Nanobody recognition of an archaeal PepSY domain-containing protein

The nanobody covered a surface of this archaeal PepSY domain-containing protein where the C-terminal strands met a helix, presenting aromatic and aliphatic side chains, charged groups and accessible backbone. All structures and outcomes described here were computed, not measured.

Target: MSGIRVEDAGSAQMAVKRYLASQFGEKKVKDVRFSRAWYTPGSQKDVWEVEGDVVLKKGLFGKEELHFKFQIDPGTGRVIAYEI

Starting binder: EVQLVESGGGVVQPGGSLRLSCAASGFILSLYVMYWYRQAAGIERELIASIDPSGITFYVKSVKGRFTISRDNSENTMYLQMNSLRAEDTGLYYCAKPRWNVPSSDSLRRPRPDYWGQGTLVTVSS

Numbering is sequential along each chain, without an antibody scheme. Every swap was made in the binder and judged against the best design so far, initially the starting sequence. Swaps were carried forward only where stated.

1. Carrying Trp100Leu + Ser105Asp, the binder was predicted to be impaired in binding. Its CDR3 Trp100 had rested against target Lys69, Ala81, Tyr82 and Glu83, while Ser105 had no lasting contact. The variant could not be placed reliably; the lost indole, the added charge or both may have mattered.

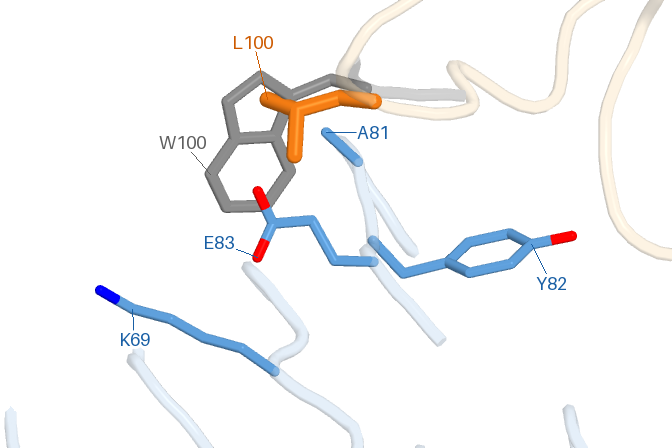
Trp100Leu, with the old side chain gray, the new one orange, and target Lys69, Ala81, Tyr82 and Glu83 blue. These views use one predicted model apiece and draw its polar contacts as dashes; the text counts only contacts that most of the models share.

2. The change Tyr32Met + Arg99Asn + Trp100Val was computed to be strongly destabilizing for binding. In CDR1, Tyr32 had touched target Ile84 and hydrogen-bonded to its backbone, while CDR3 Arg99 had formed a salt bridge with target Glu83. No dependable pose emerged, plausibly because hydroxyl, charge and indole vanished together.

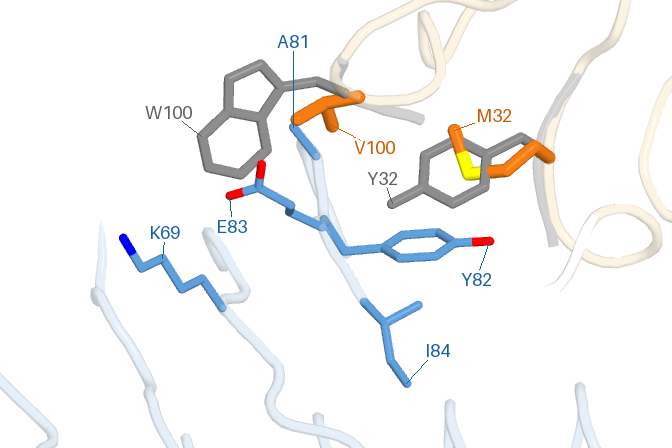
Trp100Val + Tyr32Met laid onto the earlier pose, with target Lys69, Ala81, Tyr82, Glu83 and Ile84.

3. Variant Leu31Val + Val102Thr gave roughly unchanged predicted affinity. In CDR1, valine still met target Phe24 but lost leucine's contact with Ile84 and backbone hydrogen bond to Tyr82. Binder Thr102 settled against target Ala81, which valine had only grazed, perhaps compensating.

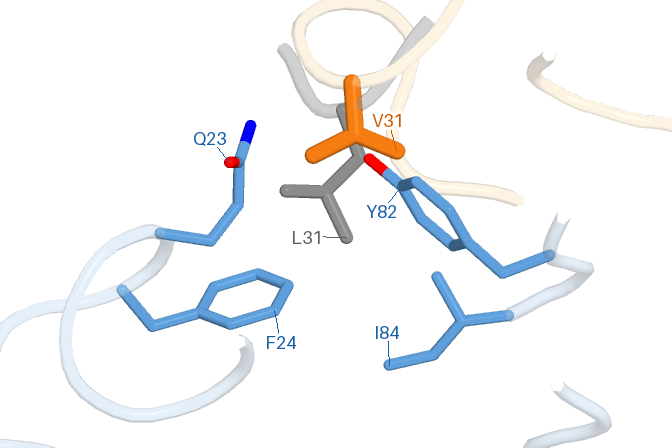
Leu31Val beside target Gln23, Phe24, Tyr82 and Ile84.

4. With Arg99Tyr + Pro103Gly, predicted binding was severely impaired, and the pose was uncertain. The salt-bridging arginine was gone, as was the proline ring that had lain against target Tyr19, Val79 and Tyr82. Glycine may also have loosened CDR3.

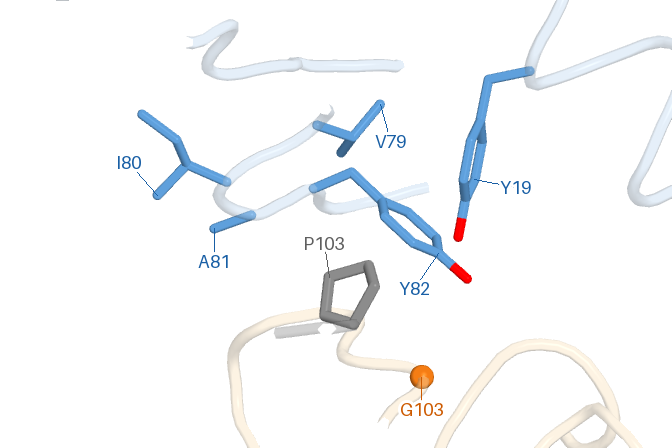
Pro103Gly laid onto the earlier pose, with target Tyr19, Val79, Ile80, Ala81 and Tyr82.

5. For Phe27Leu + Leu31Val + Tyr32Phe, the computed verdict was a large destabilization of binding. No reliable complex emerged. Since Val31 had been tolerated in round 3, suspicion fell on the missing Tyr32 hydroxyl or on Phe27, which lacked steady target contact but may have supported CDR1.

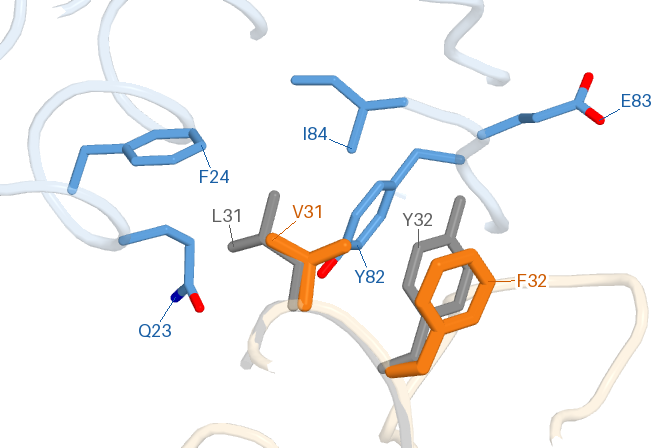
Leu31Val + Tyr32Phe laid onto the earlier pose, with target Gln23, Phe24, Tyr82, Glu83 and Ile84.

6. Variant Ile28Trp + Tyr32Arg + Trp100Tyr showed a loss of predicted affinity. Binder Ile28 had leaned on target Leu66, where tryptophan might have been too bulky. With the contacts of Tyr32 and Trp100 also at stake and the placement doubtful, no single cause stood out.

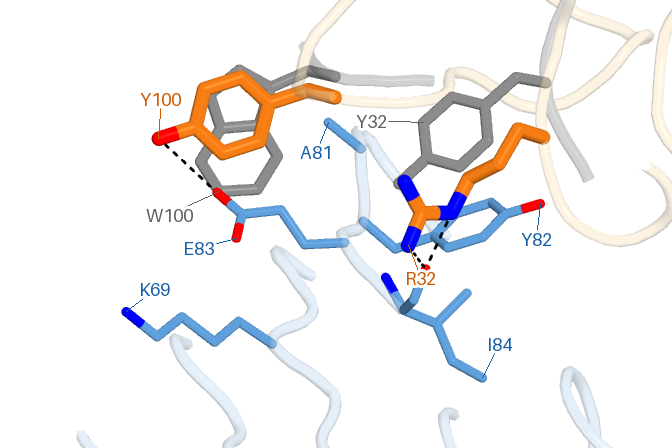
Trp100Tyr + Tyr32Arg beside target Lys69, Ala81, Tyr82, Glu83 and Ile84.

7. Carrying Ser30Gly + Trp100Leu + Ser105Asp, the binder was expected to bind less well than the best design so far. This repeated round 1, including its unresolved pose. Removing the side chain of Ser30, which had no steady target partner, brought no rescue.

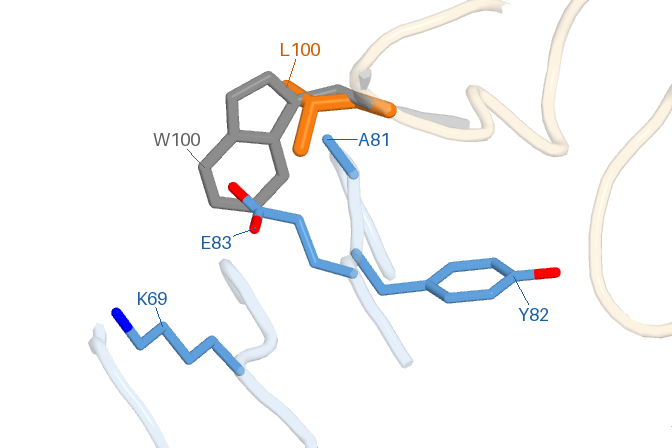
Trp100Leu beside target Lys69, Ala81, Tyr82 and Glu83.

8. The change Trp100Ile + Val102Ile was computed to be about neutral for binding. Ile100 only brushed target Ala81, Tyr82 and Glu83, position 102 remained peripheral, and binder Pro103 lost target Val79. These thinner contacts did not explain the result, but tryptophan was evidently replaceable in this setting.

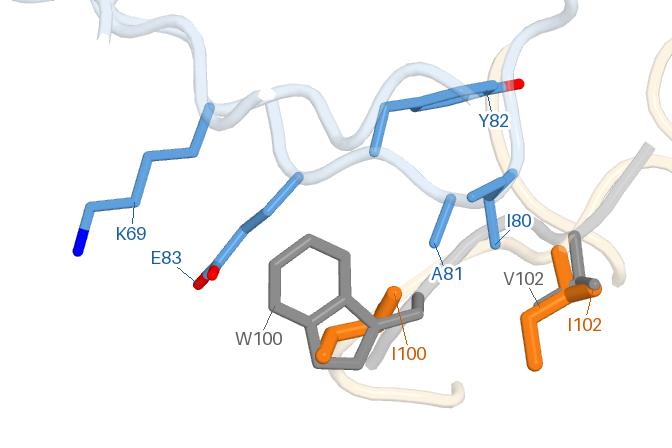
Trp100Ile + Val102Ile beside target Lys69, Ile80, Ala81, Tyr82 and Glu83.

9. Variant Phe27Met + Tyr32Phe + Pro53Met + Arg99Gly lost predicted affinity and had no trustworthy pose. CDR2 Pro53 had merely skimmed target Tyr82. Removing the groups that had bonded to target Ile84 and Glu83 offered a likelier, though unisolated, cause.

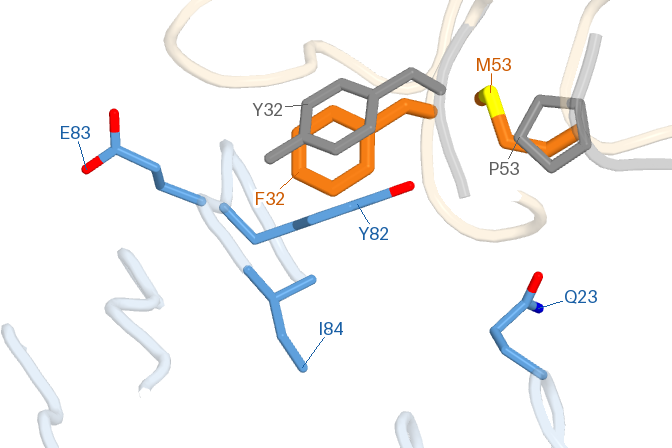
Tyr32Phe + Pro53Met beside target Gln23, Tyr82, Glu83 and Ile84.

10. With Leu31Ser + Val102Trp, modelled binding was impaired, and the binder's position was unclear. A small polar serine probably could not replace leucine against target Phe24 and Ile84, although the added bulk near target Ile80 and Ala81 could also have contributed.

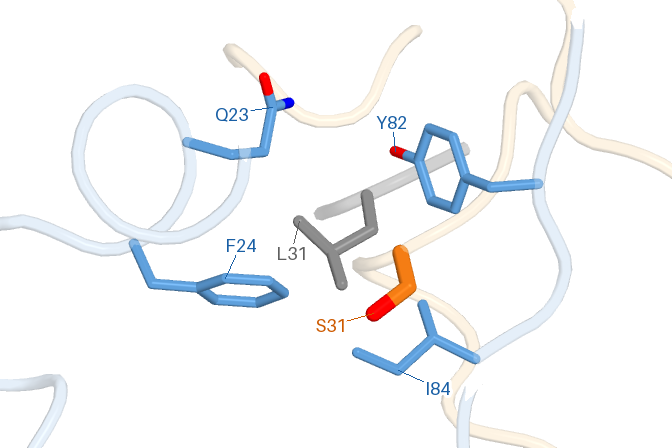
Leu31Ser beside target Gln23, Phe24, Tyr82 and Ile84.

11. For Ile56Asn + Val102Thr + Pro103Leu, the computed verdict was stabilizing for binding, and all were carried forward. Leu103 kept target Tyr19 and Val79, traded Tyr82 for Ile80, and formed a backbone-to-backbone hydrogen bond with Ile80. Proline lacks an amide hydrogen, so supplying one plausibly helped. Asn56 made no steady contact and Thr102 only faint ones. Elsewhere, binder Trp100 gained target Gln71, while binder Leu31 lost target Ile84.

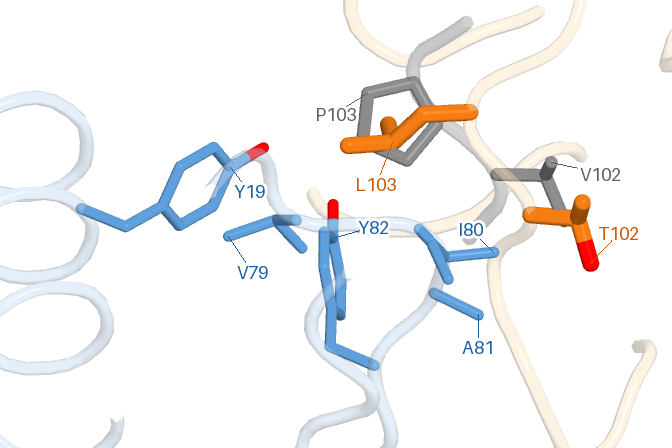
Pro103Leu + Val102Thr beside target Tyr19, Val79, Ile80, Ala81 and Tyr82.

12. Variant Leu31Gln + Tyr32Trp + Arg99Lys suffered a large loss of predicted affinity, with no credible pose. Glutamine made the partner of target Phe24 polar, and tryptophan reshaped the partner of target Ile84. Lysine kept the charge but perhaps not arginine's geometry toward target Glu83.

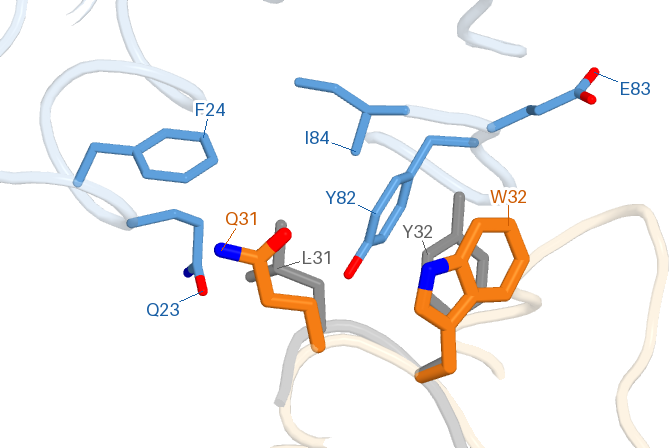
Tyr32Trp + Leu31Gln beside target Gln23, Phe24, Tyr82, Glu83 and Ile84.

13. Carrying Val33Thr + Ser105Pro, the binder improved in predicted binding, and both swaps were kept. Neither position touched the target steadily before or after, though packing against target Ile84 passed from binder Tyr32 to Leu31. The contacts left the gain unexplained; proline may have stiffened CDR3.

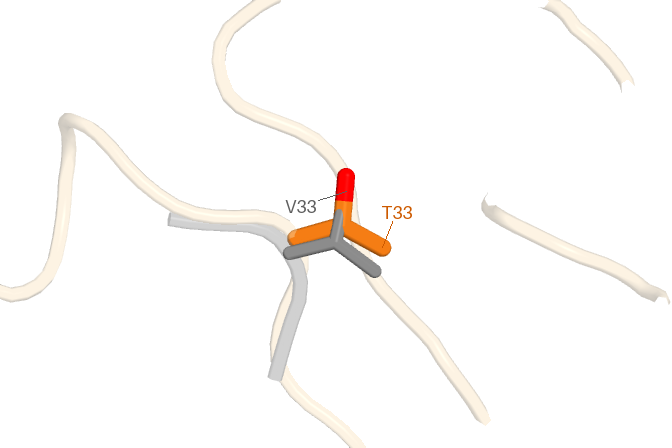
Val33Thr, with no target residue near enough to draw.

14. The change Asp52Asn + Ser54Asp + Thr102Phe + Ser107Ala was computed to stabilize binding and was retained whole. Phe102 lay against target Ala81, whose small side chain may have left room for a ring, whereas threonine had scarcely reached it. The other swaps made no lasting contacts but could have acted indirectly.

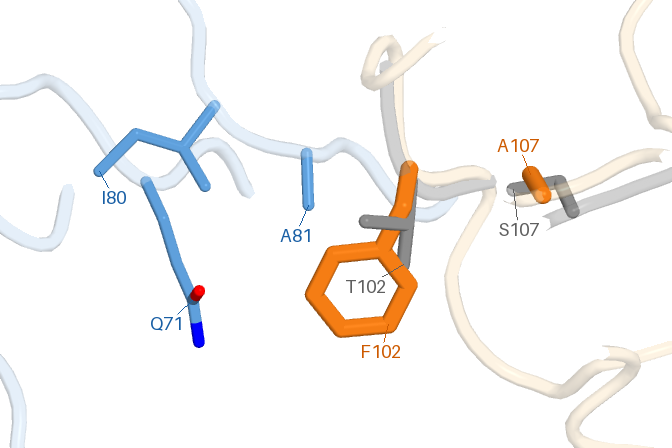
Thr102Phe + Ser107Ala with target Gln71, Ile80 and Ala81.

15. Variant Pro53Ser + Leu103His showed a steep fall in predicted affinity and could not be positioned with confidence. Leu103 had nestled among target Tyr19, Val79 and Tyr82, a largely hydrophobic patch probably ill suited to polar histidine. Losing proline may also have relaxed CDR2.

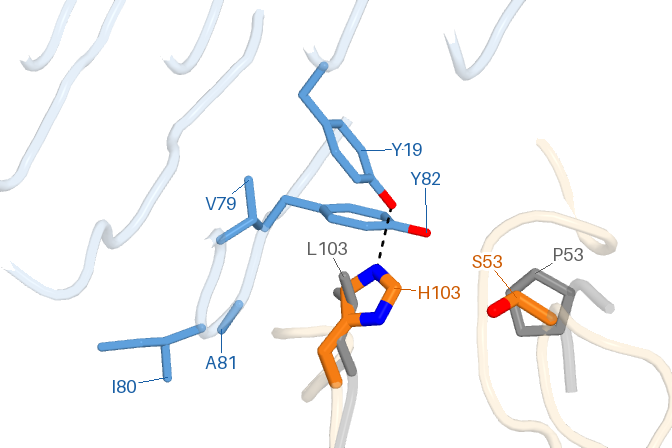
Leu103His + Pro53Ser beside target Tyr19, Val79, Ile80, Ala81 and Tyr82.

16. With Pro98Leu + Asn101Gln + Phe102Glu + Arg109Lys, predicted binding was greatly impaired. Gln101 kept the backbone pairing and packing with target Tyr82 but lost asparagine's additional hydrogen bond, and Glu102 hardly touched target Ala81. Either loss could have outweighed a new contact between binder Leu103 and target Ile80. Positions 98 and 109 remained without steady partners.

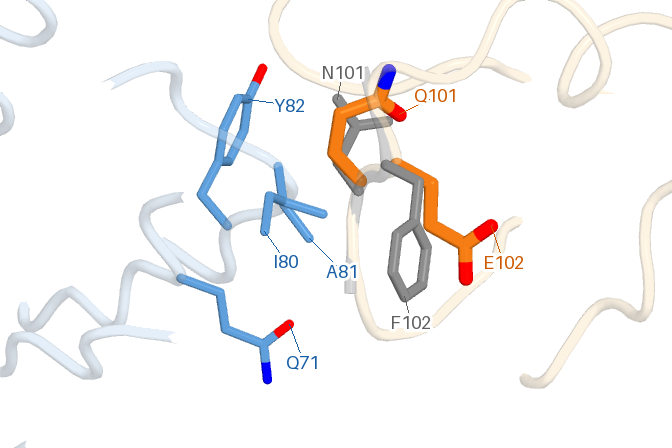
Asn101Gln + Phe102Glu beside target Gln71, Ile80, Ala81 and Tyr82.

17. For Leu31Glu + Leu103Tyr, the computed verdict was strongly destabilizing for binding, and no convincing pose remained. Both leucines had covered hydrophobic surface. A carboxylate near target Phe24 and Ile84 was probably costly, and tyrosine may have crowded target Tyr19 and Val79.

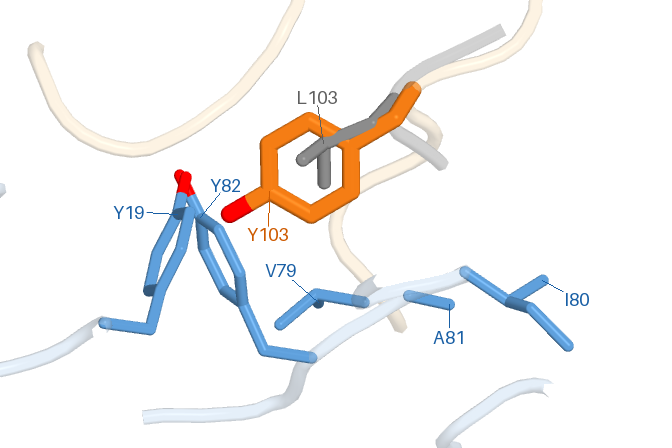
Leu103Tyr laid onto the earlier pose, with target Tyr19, Val79, Ile80, Ala81 and Tyr82.

18. Variant Trp100Met + Asn101Phe gave a large drop in predicted affinity. Methionine retained target Gln71, Ala81 and Tyr82 but lost Lys69 and Glu83. Phe101, like glutamine earlier, preserved backbone pairing with target Tyr82 without the additional hydrogen bond, suggesting that this bond mattered.

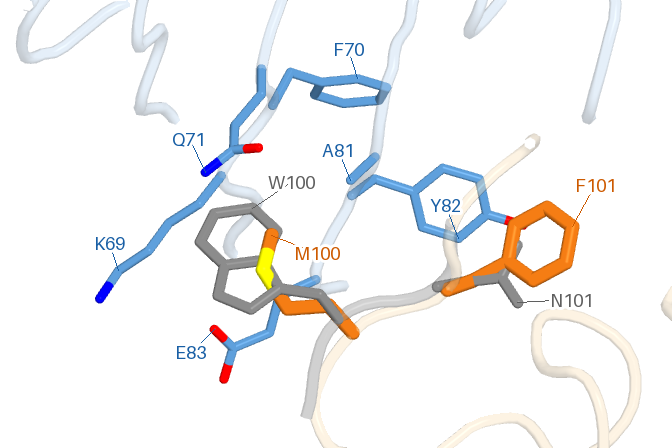
Trp100Met + Asn101Phe beside target Lys69, Phe70, Gln71, Ala81, Tyr82 and Glu83.

19. Carrying Tyr32Ile + Pro53Ile + Trp100Val + Phe102Met, the binder was predicted to bind more weakly. Ile32 lost the hydrogen bond to target Ile84, and Val100 retained only target Glu83, both plausible costs. Met102 still covered target Ala81, while Ile53 merely grazed target Tyr19, Gln23 and Tyr82.

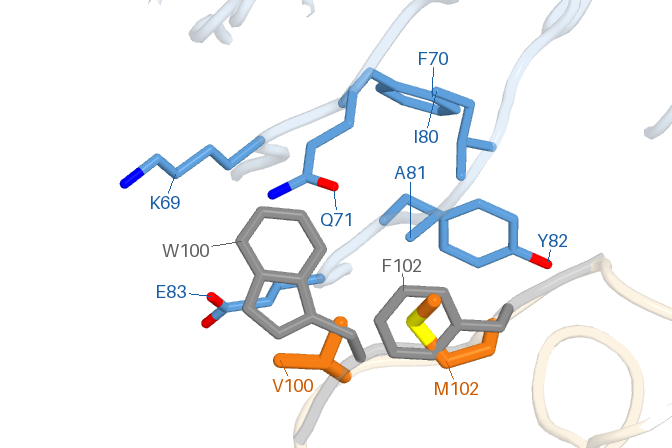
Trp100Val + Phe102Met beside target Lys69, Phe70, Gln71, Ile80, Ala81, Tyr82 and Glu83.

The best design overall came from round 14 and combined the swaps of rounds 11, 13 and 14. Its interface was modelled confidently, and its predicted binding was far better than that of the starting binder.

Final binder: EVQLVESGGGVVQPGGSLRLSCAASGFILSLYTMYWYRQAAGIERELIASINPDGNTFYVKSVKGRFTISRDNSENTMYLQMNSLRAEDTGLYYCAKPRWNFLSPDALRRPRPDYWGQGTLVTVSS

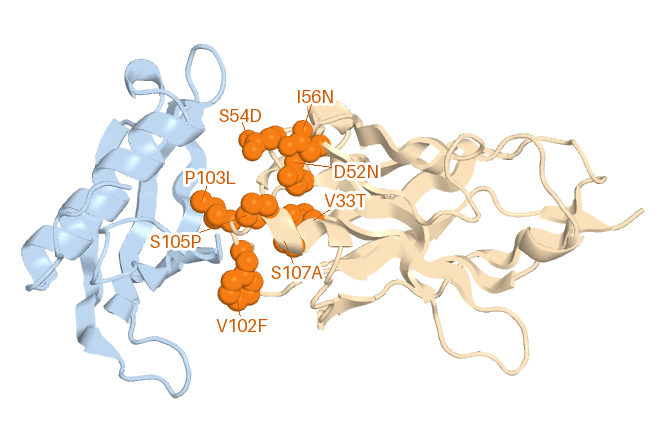
The final complex, with the target pale blue, the binder pale orange, and side chains differing from the start as orange spheres.

The predictions favored a CDR3 paired with the backbone of target Ile80 and Tyr82. Along that loop they favored Arg99 for its salt bridge to target Glu83, a broad Trp100, a short hydrogen-bonding Asn101, a hydrophobic Phe102 over target Ala81, and an aliphatic Leu103 against target Tyr19, Val79 and Tyr82. In CDR1, they favored nonpolar Ile28 and Leu31 against target Leu66 and Phe24 respectively, with Tyr32 bonded to the backbone of target Ile84.

The predictions disfavored designs with polar residues at binder position 31, glycine or aromatic rings at 103, glutamate at 102, or replacements for Tyr32, Arg99 or Asn101. Among designs lacking Trp100, only the isoleucine variant held level. Because the swaps always came in groups, each preference remained an inference from the combinations tried.